The target was a bacterial polymerase beta nucleotidyltransferase domain-containing protein.

Target sequence: MPYGLTDKTLAAITLAISQQPKITKAILYGSRAKGNYHTGSDIDLTLIGDDLTVKDLFQLEEAIDALYLPYLFDLSIYTQLTNPELQSHIDRHGITLFTR

Starting minibinder: SAKERKARAVELVEAAQDPNLSPEERERVRREIEEFIEARKEEAERTESEEEAPALLALARKMKLVLRNVYGTRDPKVKEAVREYVMAYLARLQ

Every structure and binding outcome described here came from computation rather than experiment.

## Variant 1

The prediction for binder mutations K62→Y/Y85→R was a large loss in affinity. In the starting design, K62 formed salt bridges with target E61 and D65, while Y85 lay against target F58 and hydrogen-bonded to E62. The variant could not be placed reliably, so its contacts offered no explanation. The starting design remained the parent.

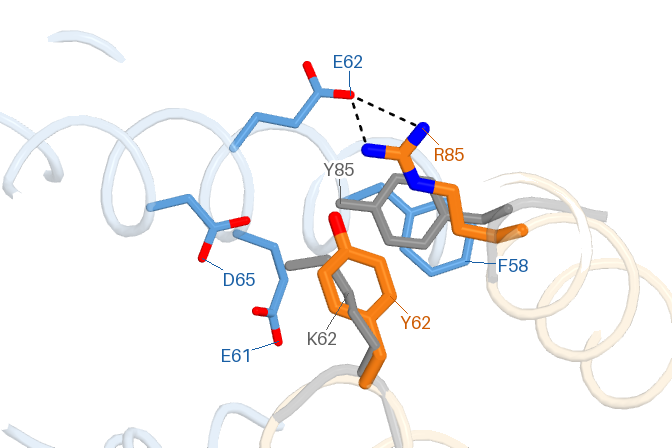
K62→Y/Y85→R near target F58, E61, E62 and D65, with old side chains gray, new ones orange and target residues blue. Dashes in these pictures mark polar contacts in a single prediction; only those that persist from model to model count as bonds in the text.

## Variant 2

The modelled interaction between the target and the K41→R/V82→L variant suffered. Arginine kept the lysine's salt bridge to target D42 but lost its packing against L72. Leucine still touched target F58, although neighbouring binder A81 no longer did. Both mutations preserved side-chain character, yet their added bulk may have disturbed the fit.

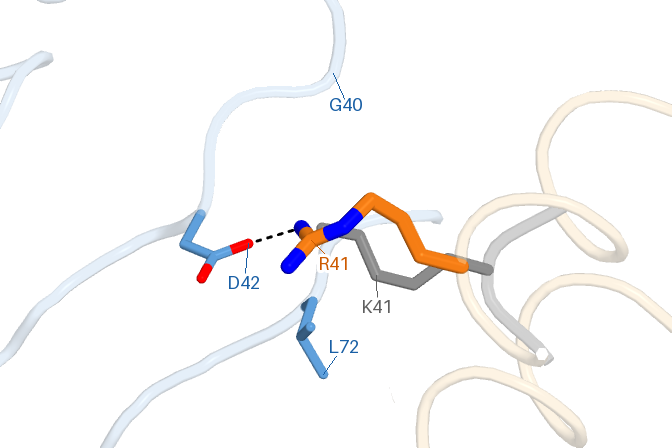
K41→R beside target G40, D42 and L72.

## Variant 3

With K62→R/N69→Y engineered into the binder, the target was predicted to find it a tighter partner. Binder N69 had only grazed the surface. Tyrosine reached target V54, L57 and Q80 and hydrogen-bonded to Q80 and the I77 backbone. Binder R62 bridged target E62 and D65 instead of E61 and D65. Covering the hydrophobic patch plausibly helped, although neither mutation was tested alone. This variant became the parent.

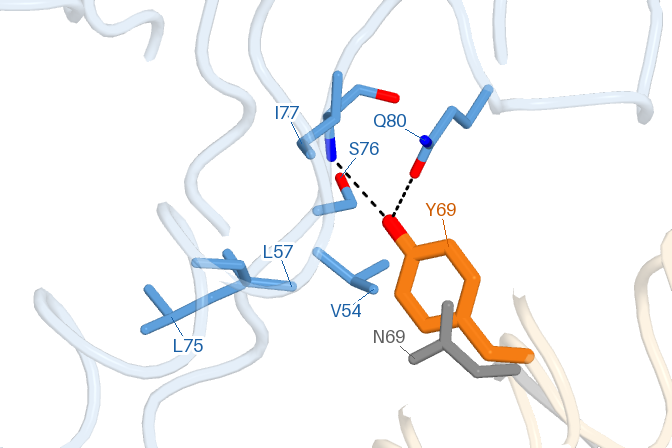
N69→Y among target V54, L57, I77 and Q80.

## Variant 4

Owing to Y69→N/Y85→R, the modelled complex weakened greatly. The restored asparagine gave up the tyrosine's packing and hydrogen bonds. Binder R85 stayed against target F58 and formed salt bridges with E61 and E62, but binder R61 and R62 lost their respective bridges to those acids. The new charge may simply have competed for partners already engaged.

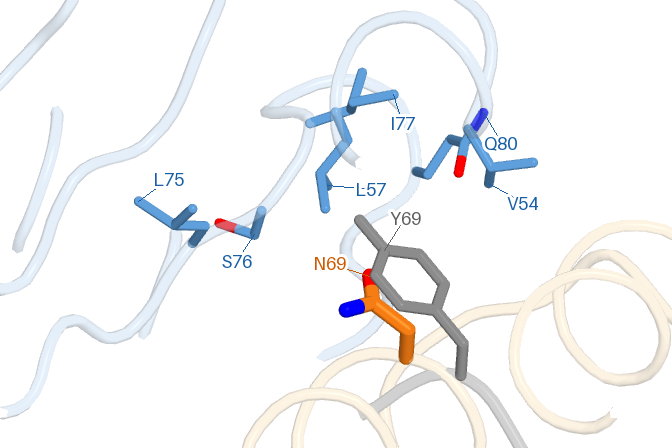
Y69→N near target V54, L57, I77 and Q80.

## Variant 5

After P54→Q/L57→Y, the predicted affinity was higher. Glutamine kept the proline's contact with target Y68 and added a hydrogen bond to the D65 backbone. Tyrosine extended the leucine's packing from target P70 and Y71 to L72 and hydrogen-bonded to the P70 backbone. Binder K41 also gained a bond to the backbone of target G40. Side chains able both to pack and to donate hydrogen bonds seemed to suit this region, and the pair was carried forward.

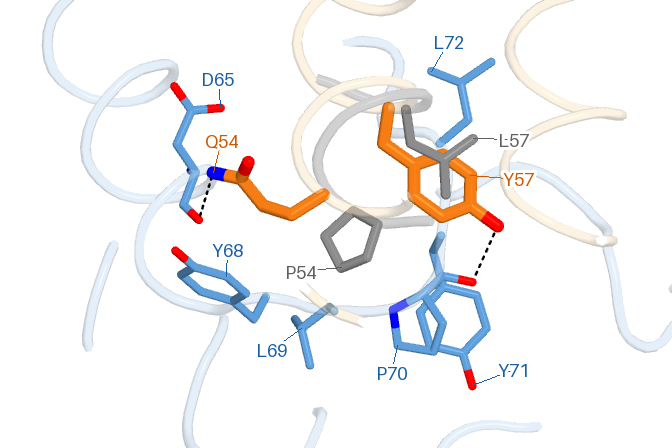
P54→Q/L57→Y along target D65, Y68, P70, Y71 and L72.

## Variant 6

For Q54→R/Y57→L, the calculations pointed to a steep fall in affinity. Arginine still rested on target Y68, and leucine on P70 and Y71, but the backbone hydrogen bonds and the tyrosine's contact with target L72 disappeared. Binder R62 also lost a salt bridge to target E61. The remaining packing apparently could not compensate.

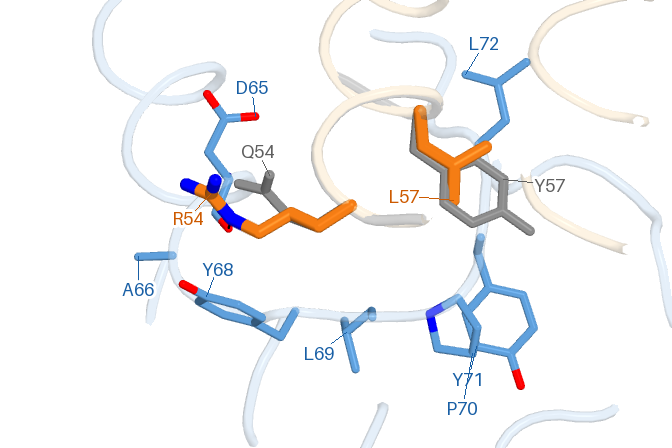
Q54→R/Y57→L beside target D65, Y68, P70, Y71 and L72.

## Variant 7

The computed interaction with the E50→L/A60→V variant suffered badly. Binder position 50 shifted its contact from target Y68 to P70, while valine, like alanine, touched target L72. Binder K41 and Y57 lost their hydrogen bonds to the target backbone, and R62 its bridge to target E61. The new hydrophobic groups may have nudged these polar contacts out of register.

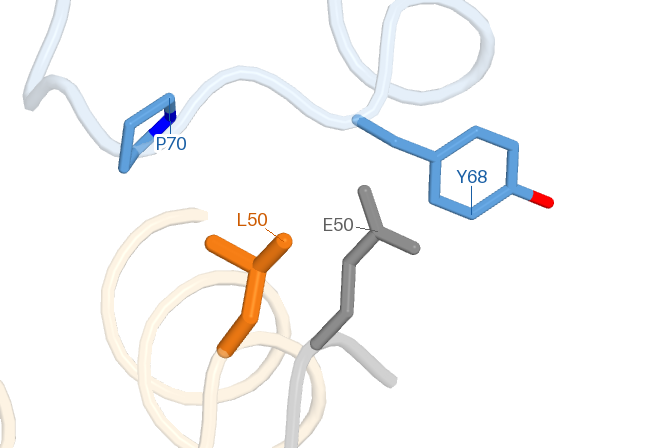
E50→L near target Y68 and P70.

## Variant 8

A binder carrying Q54→R/Y85→R was expected to be a far looser partner. In the parent, Q54 hydrogen-bonded to the backbone of target D65, and Y85 to target E62. No dependable binding arrangement emerged for the variant, leaving the cause uncertain. Nearby acids were evidently not enough to make this pair of arginines favorable.

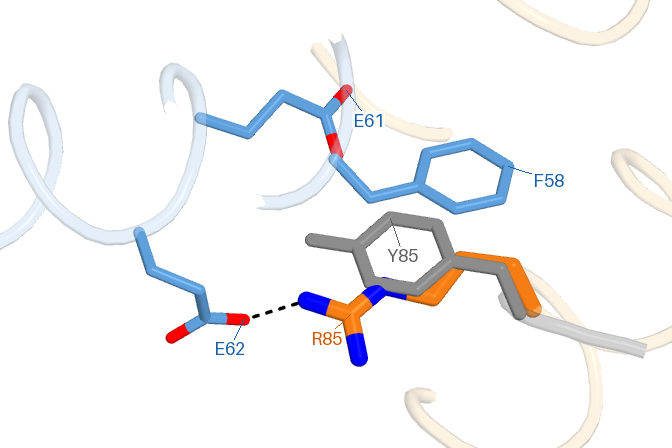
Y85→R facing target F58, E61 and E62.

## Variant 9

With Y69→V/G72→S, the predicted complex weakened. Serine preserved the glycine's hydrogen bond to target T82, which used the binder's backbone. Valine made no lasting contact where tyrosine had spanned target V54, L57 and Q80, and binder A60, L65 and R68 also lost packing. Although hydrophobic, valine was probably too short to reach the surface.

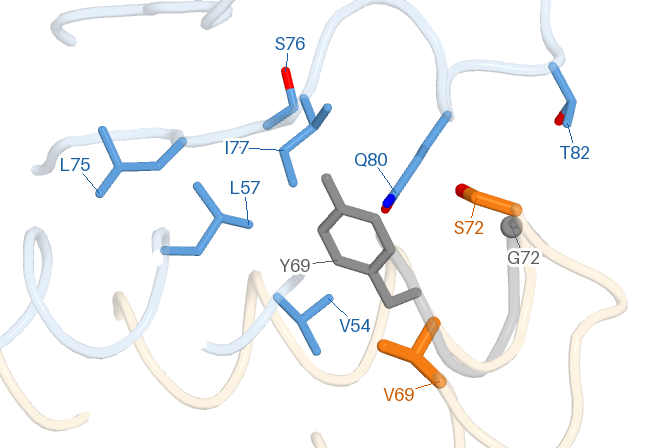
Y69→V/G72→S near target V54, L57, Q80 and T82.

## Variant 10

After K41→Y/Y57→F, the computed affinity was much lower. Binder Y41 retained contact with target G40 and L72 but, being neutral, could not replace the salt bridge to D42. Phenylalanine kept the packing on target P70, Y71 and L72 but lacked the hydroxyl that had bonded to the backbone. Lost polar interactions, including that between binder Y69 and target Q80, were a likely cause.

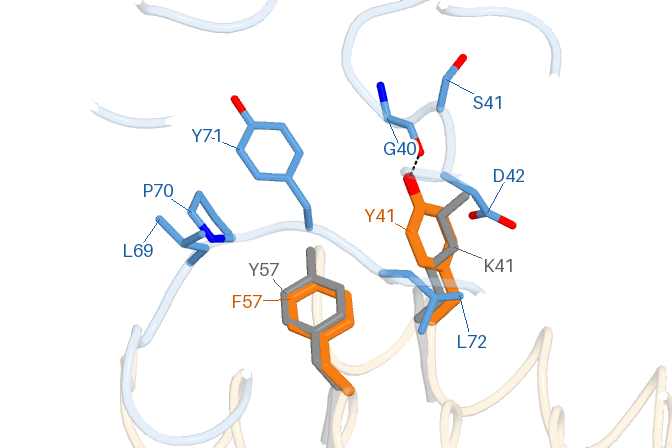
K41→Y/Y57→F beside target G40, D42, P70, Y71 and L72.

## Variant 11

The forecast for A58→I/R68→L was a loss in affinity. Binder R68 had formed a salt bridge with target D74, hydrogen-bonded to Y29 and lain against S76 and L81. Leucine merely touched target D74. Isoleucine gained contact with target D65, while binder Y57 lost much of its hold on the target loop. Both mutations set hydrocarbon against an acidic residue, probably a poor exchange for the arginine's network.

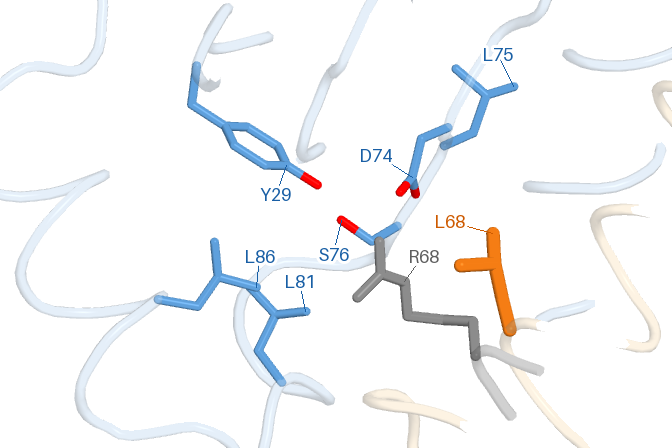
R68→L among target Y29, D74, S76 and L81.

## Variant 12

The predicted interaction with the R61→H/V82→M variant suffered severely. Binder R61 had bridged target E61 and D65 while packing against I64 and F73, and binder V82 had touched target V54 and F58. The variant's position on the target was uncertain. Histidine, shorter and mostly neutral, seemed unlikely to fill the arginine's double role, though methionine may also have contributed.

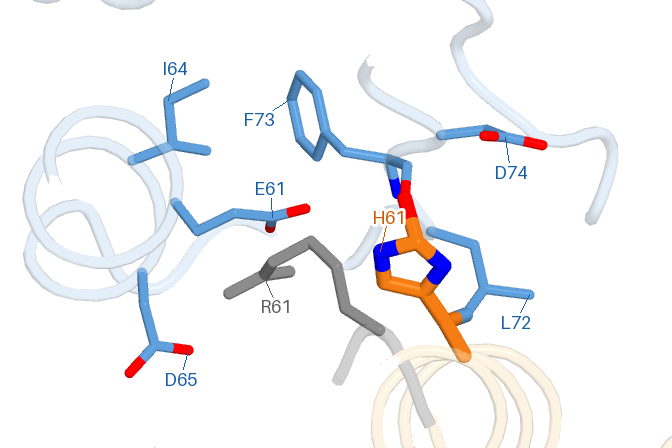
R61→H near target E61, I64, D65 and F73.

## Variant 13

With Y57→L/Y85→K built in, the binder was modelled as a much looser partner. The mutations removed the aromatic rings that had met the target's P70–L72 loop and F58, along with their hydrogen-bonding hydroxyls. No trustworthy complex was obtained to show which loss mattered more.

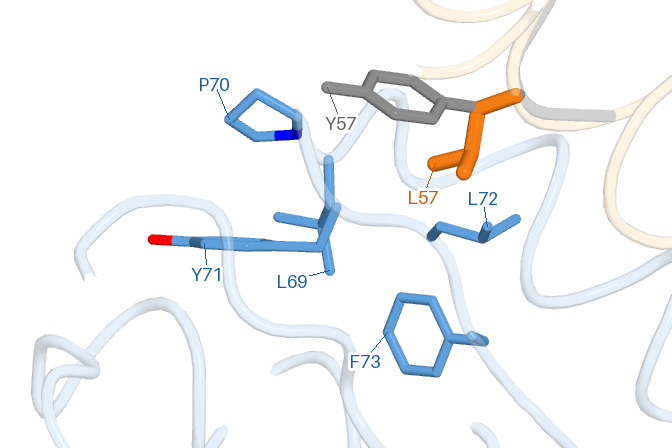
Y57→L, with the variant laid onto the parent's pose, beside target P70, Y71 and L72.

## Variant 14

Owing to R62→K/Y69→L, the modelled complex strengthened. Lysine kept the salt bridges to target E61 and D65 and packed against E61, giving up E62. Leucine abandoned the tyrosine's contacts and settled against target F58. Binder R61 gained packing on target L72 and hydrogen bonds to the backbone of target L69 and Y71, whereas binder Q54 and Y57 lost their earlier backbone bonds.

The interface had thus rearranged, and no single contact explained the gain. Binder position 69 appeared to need hydrophobic reach more than a hydroxyl. This variant became the parent.

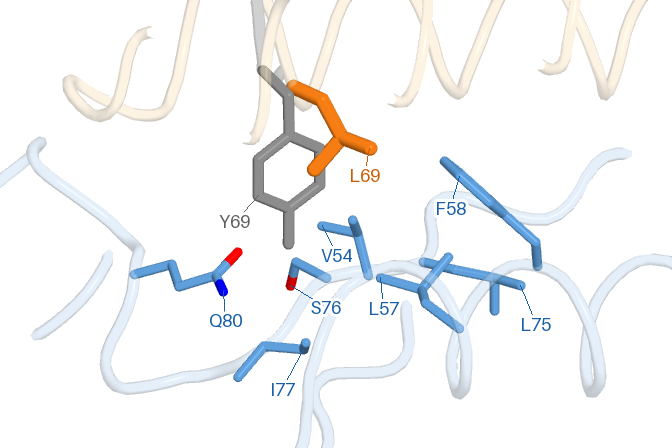
Y69→L among target V54, L57, F58 and Q80.

## Variant 15

After Q54→V/R74→Y, the expected affinity was lower. Valine still touched target Y68 but could not make the glutamine's hydrogen bond, which in this parent went to the Y68 backbone. Tyrosine found no stable contact where arginine had rested on target T82, and binder G72 lost its bond to the T82 backbone. New contacts elsewhere apparently did not offset these losses.

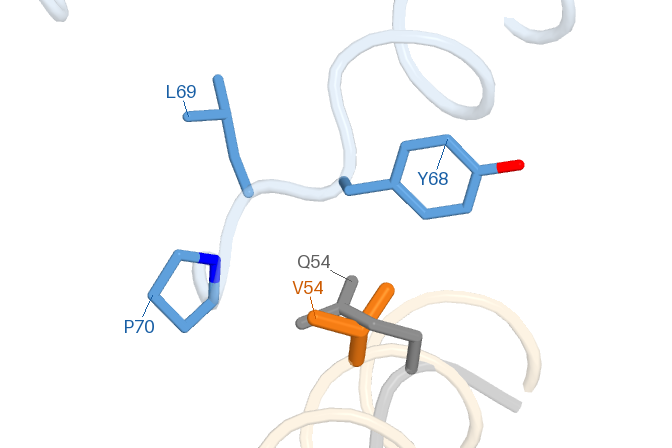
Q54→V beside target Y68, L69 and P70.

## Variant 16

For K64→E/Y85→F, the prediction was a large drop in affinity. Binder K64 had paired with target D42 and lain against D74, so glutamate probably introduced repulsion. Phenylalanine kept the ring of binder Y85 but not the hydroxyl that bonded to target E62. Without a credible model of the complex, neither explanation could be checked.

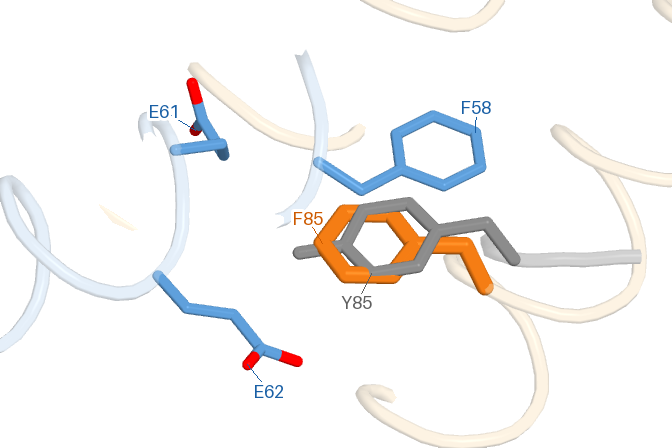
Y85→F facing target F58, E61 and E62.

## Variant 17

The computed interaction with the Y57→I/K62→M variant suffered heavily. Binder Y57 had rested on target P70, and K62 had bridged target E61 and D65. Methionine offered similar length without the charge, and isoleucine lacked the ring's reach. Either could have mattered, but the variant could not be positioned with confidence.

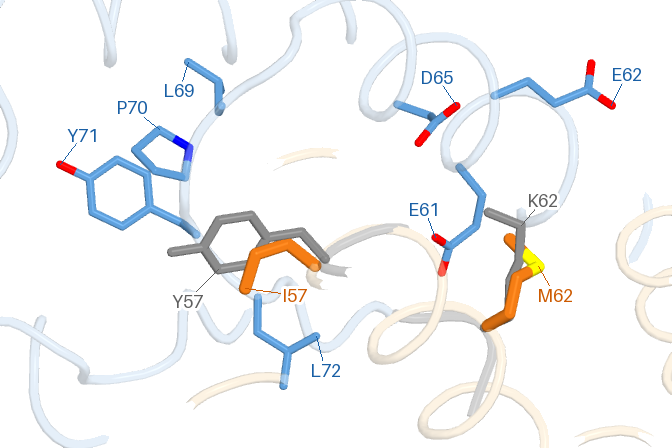
Y57→I/K62→M near target E61, D65, P70 and Y71.

## The resulting design

Variant 14 was the best overall and was predicted to bind far better than the starting design. Its net mutations were P54→Q/L57→Y/N69→L, since position 62 had returned to lysine.

Final sequence: SAKERKARAVELVEAAQDPNLSPEERERVRREIEEFIEARKEEAERTESEEEAQALYALARKMKLVLRLVYGTRDPKVKEAVREYVMAYLARLQ

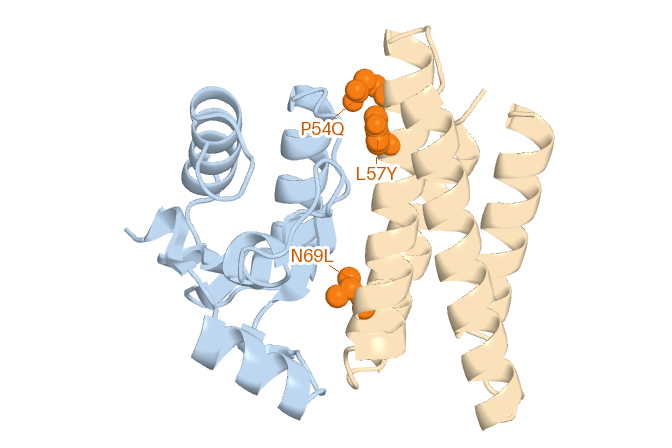
The final complex, with the target pale blue, the binder pale orange and the side chains that differ from the start as orange spheres.

## What the predictions favored

The predictions favored positive binder side chains facing the target's acids: K41 and K64 at D42, R68 at D74, and R61 and K62 at the E61/D65 patch. Arginine also served at binder position 62. Target F58 was best surrounded by hydrophobic groups, supplied by binder L65, L69, A81, V82 and Y85. Designs with leucine or tyrosine at position 69 fared better than those with asparagine or valine. Along the target's Y68–L72 loop, the preferred binder pair was Q54 and Y57.

The predictions disfavored neutralizing or reversing those positive charges, replacing Q54, and adding bulk at binder positions 60 or 82. Every variant that replaced Y57 or Y85 fared much worse, even when a positive charge at 85 faced the target's acids. Because mutations were always tested in pairs, these preferences for individual positions remained inferences.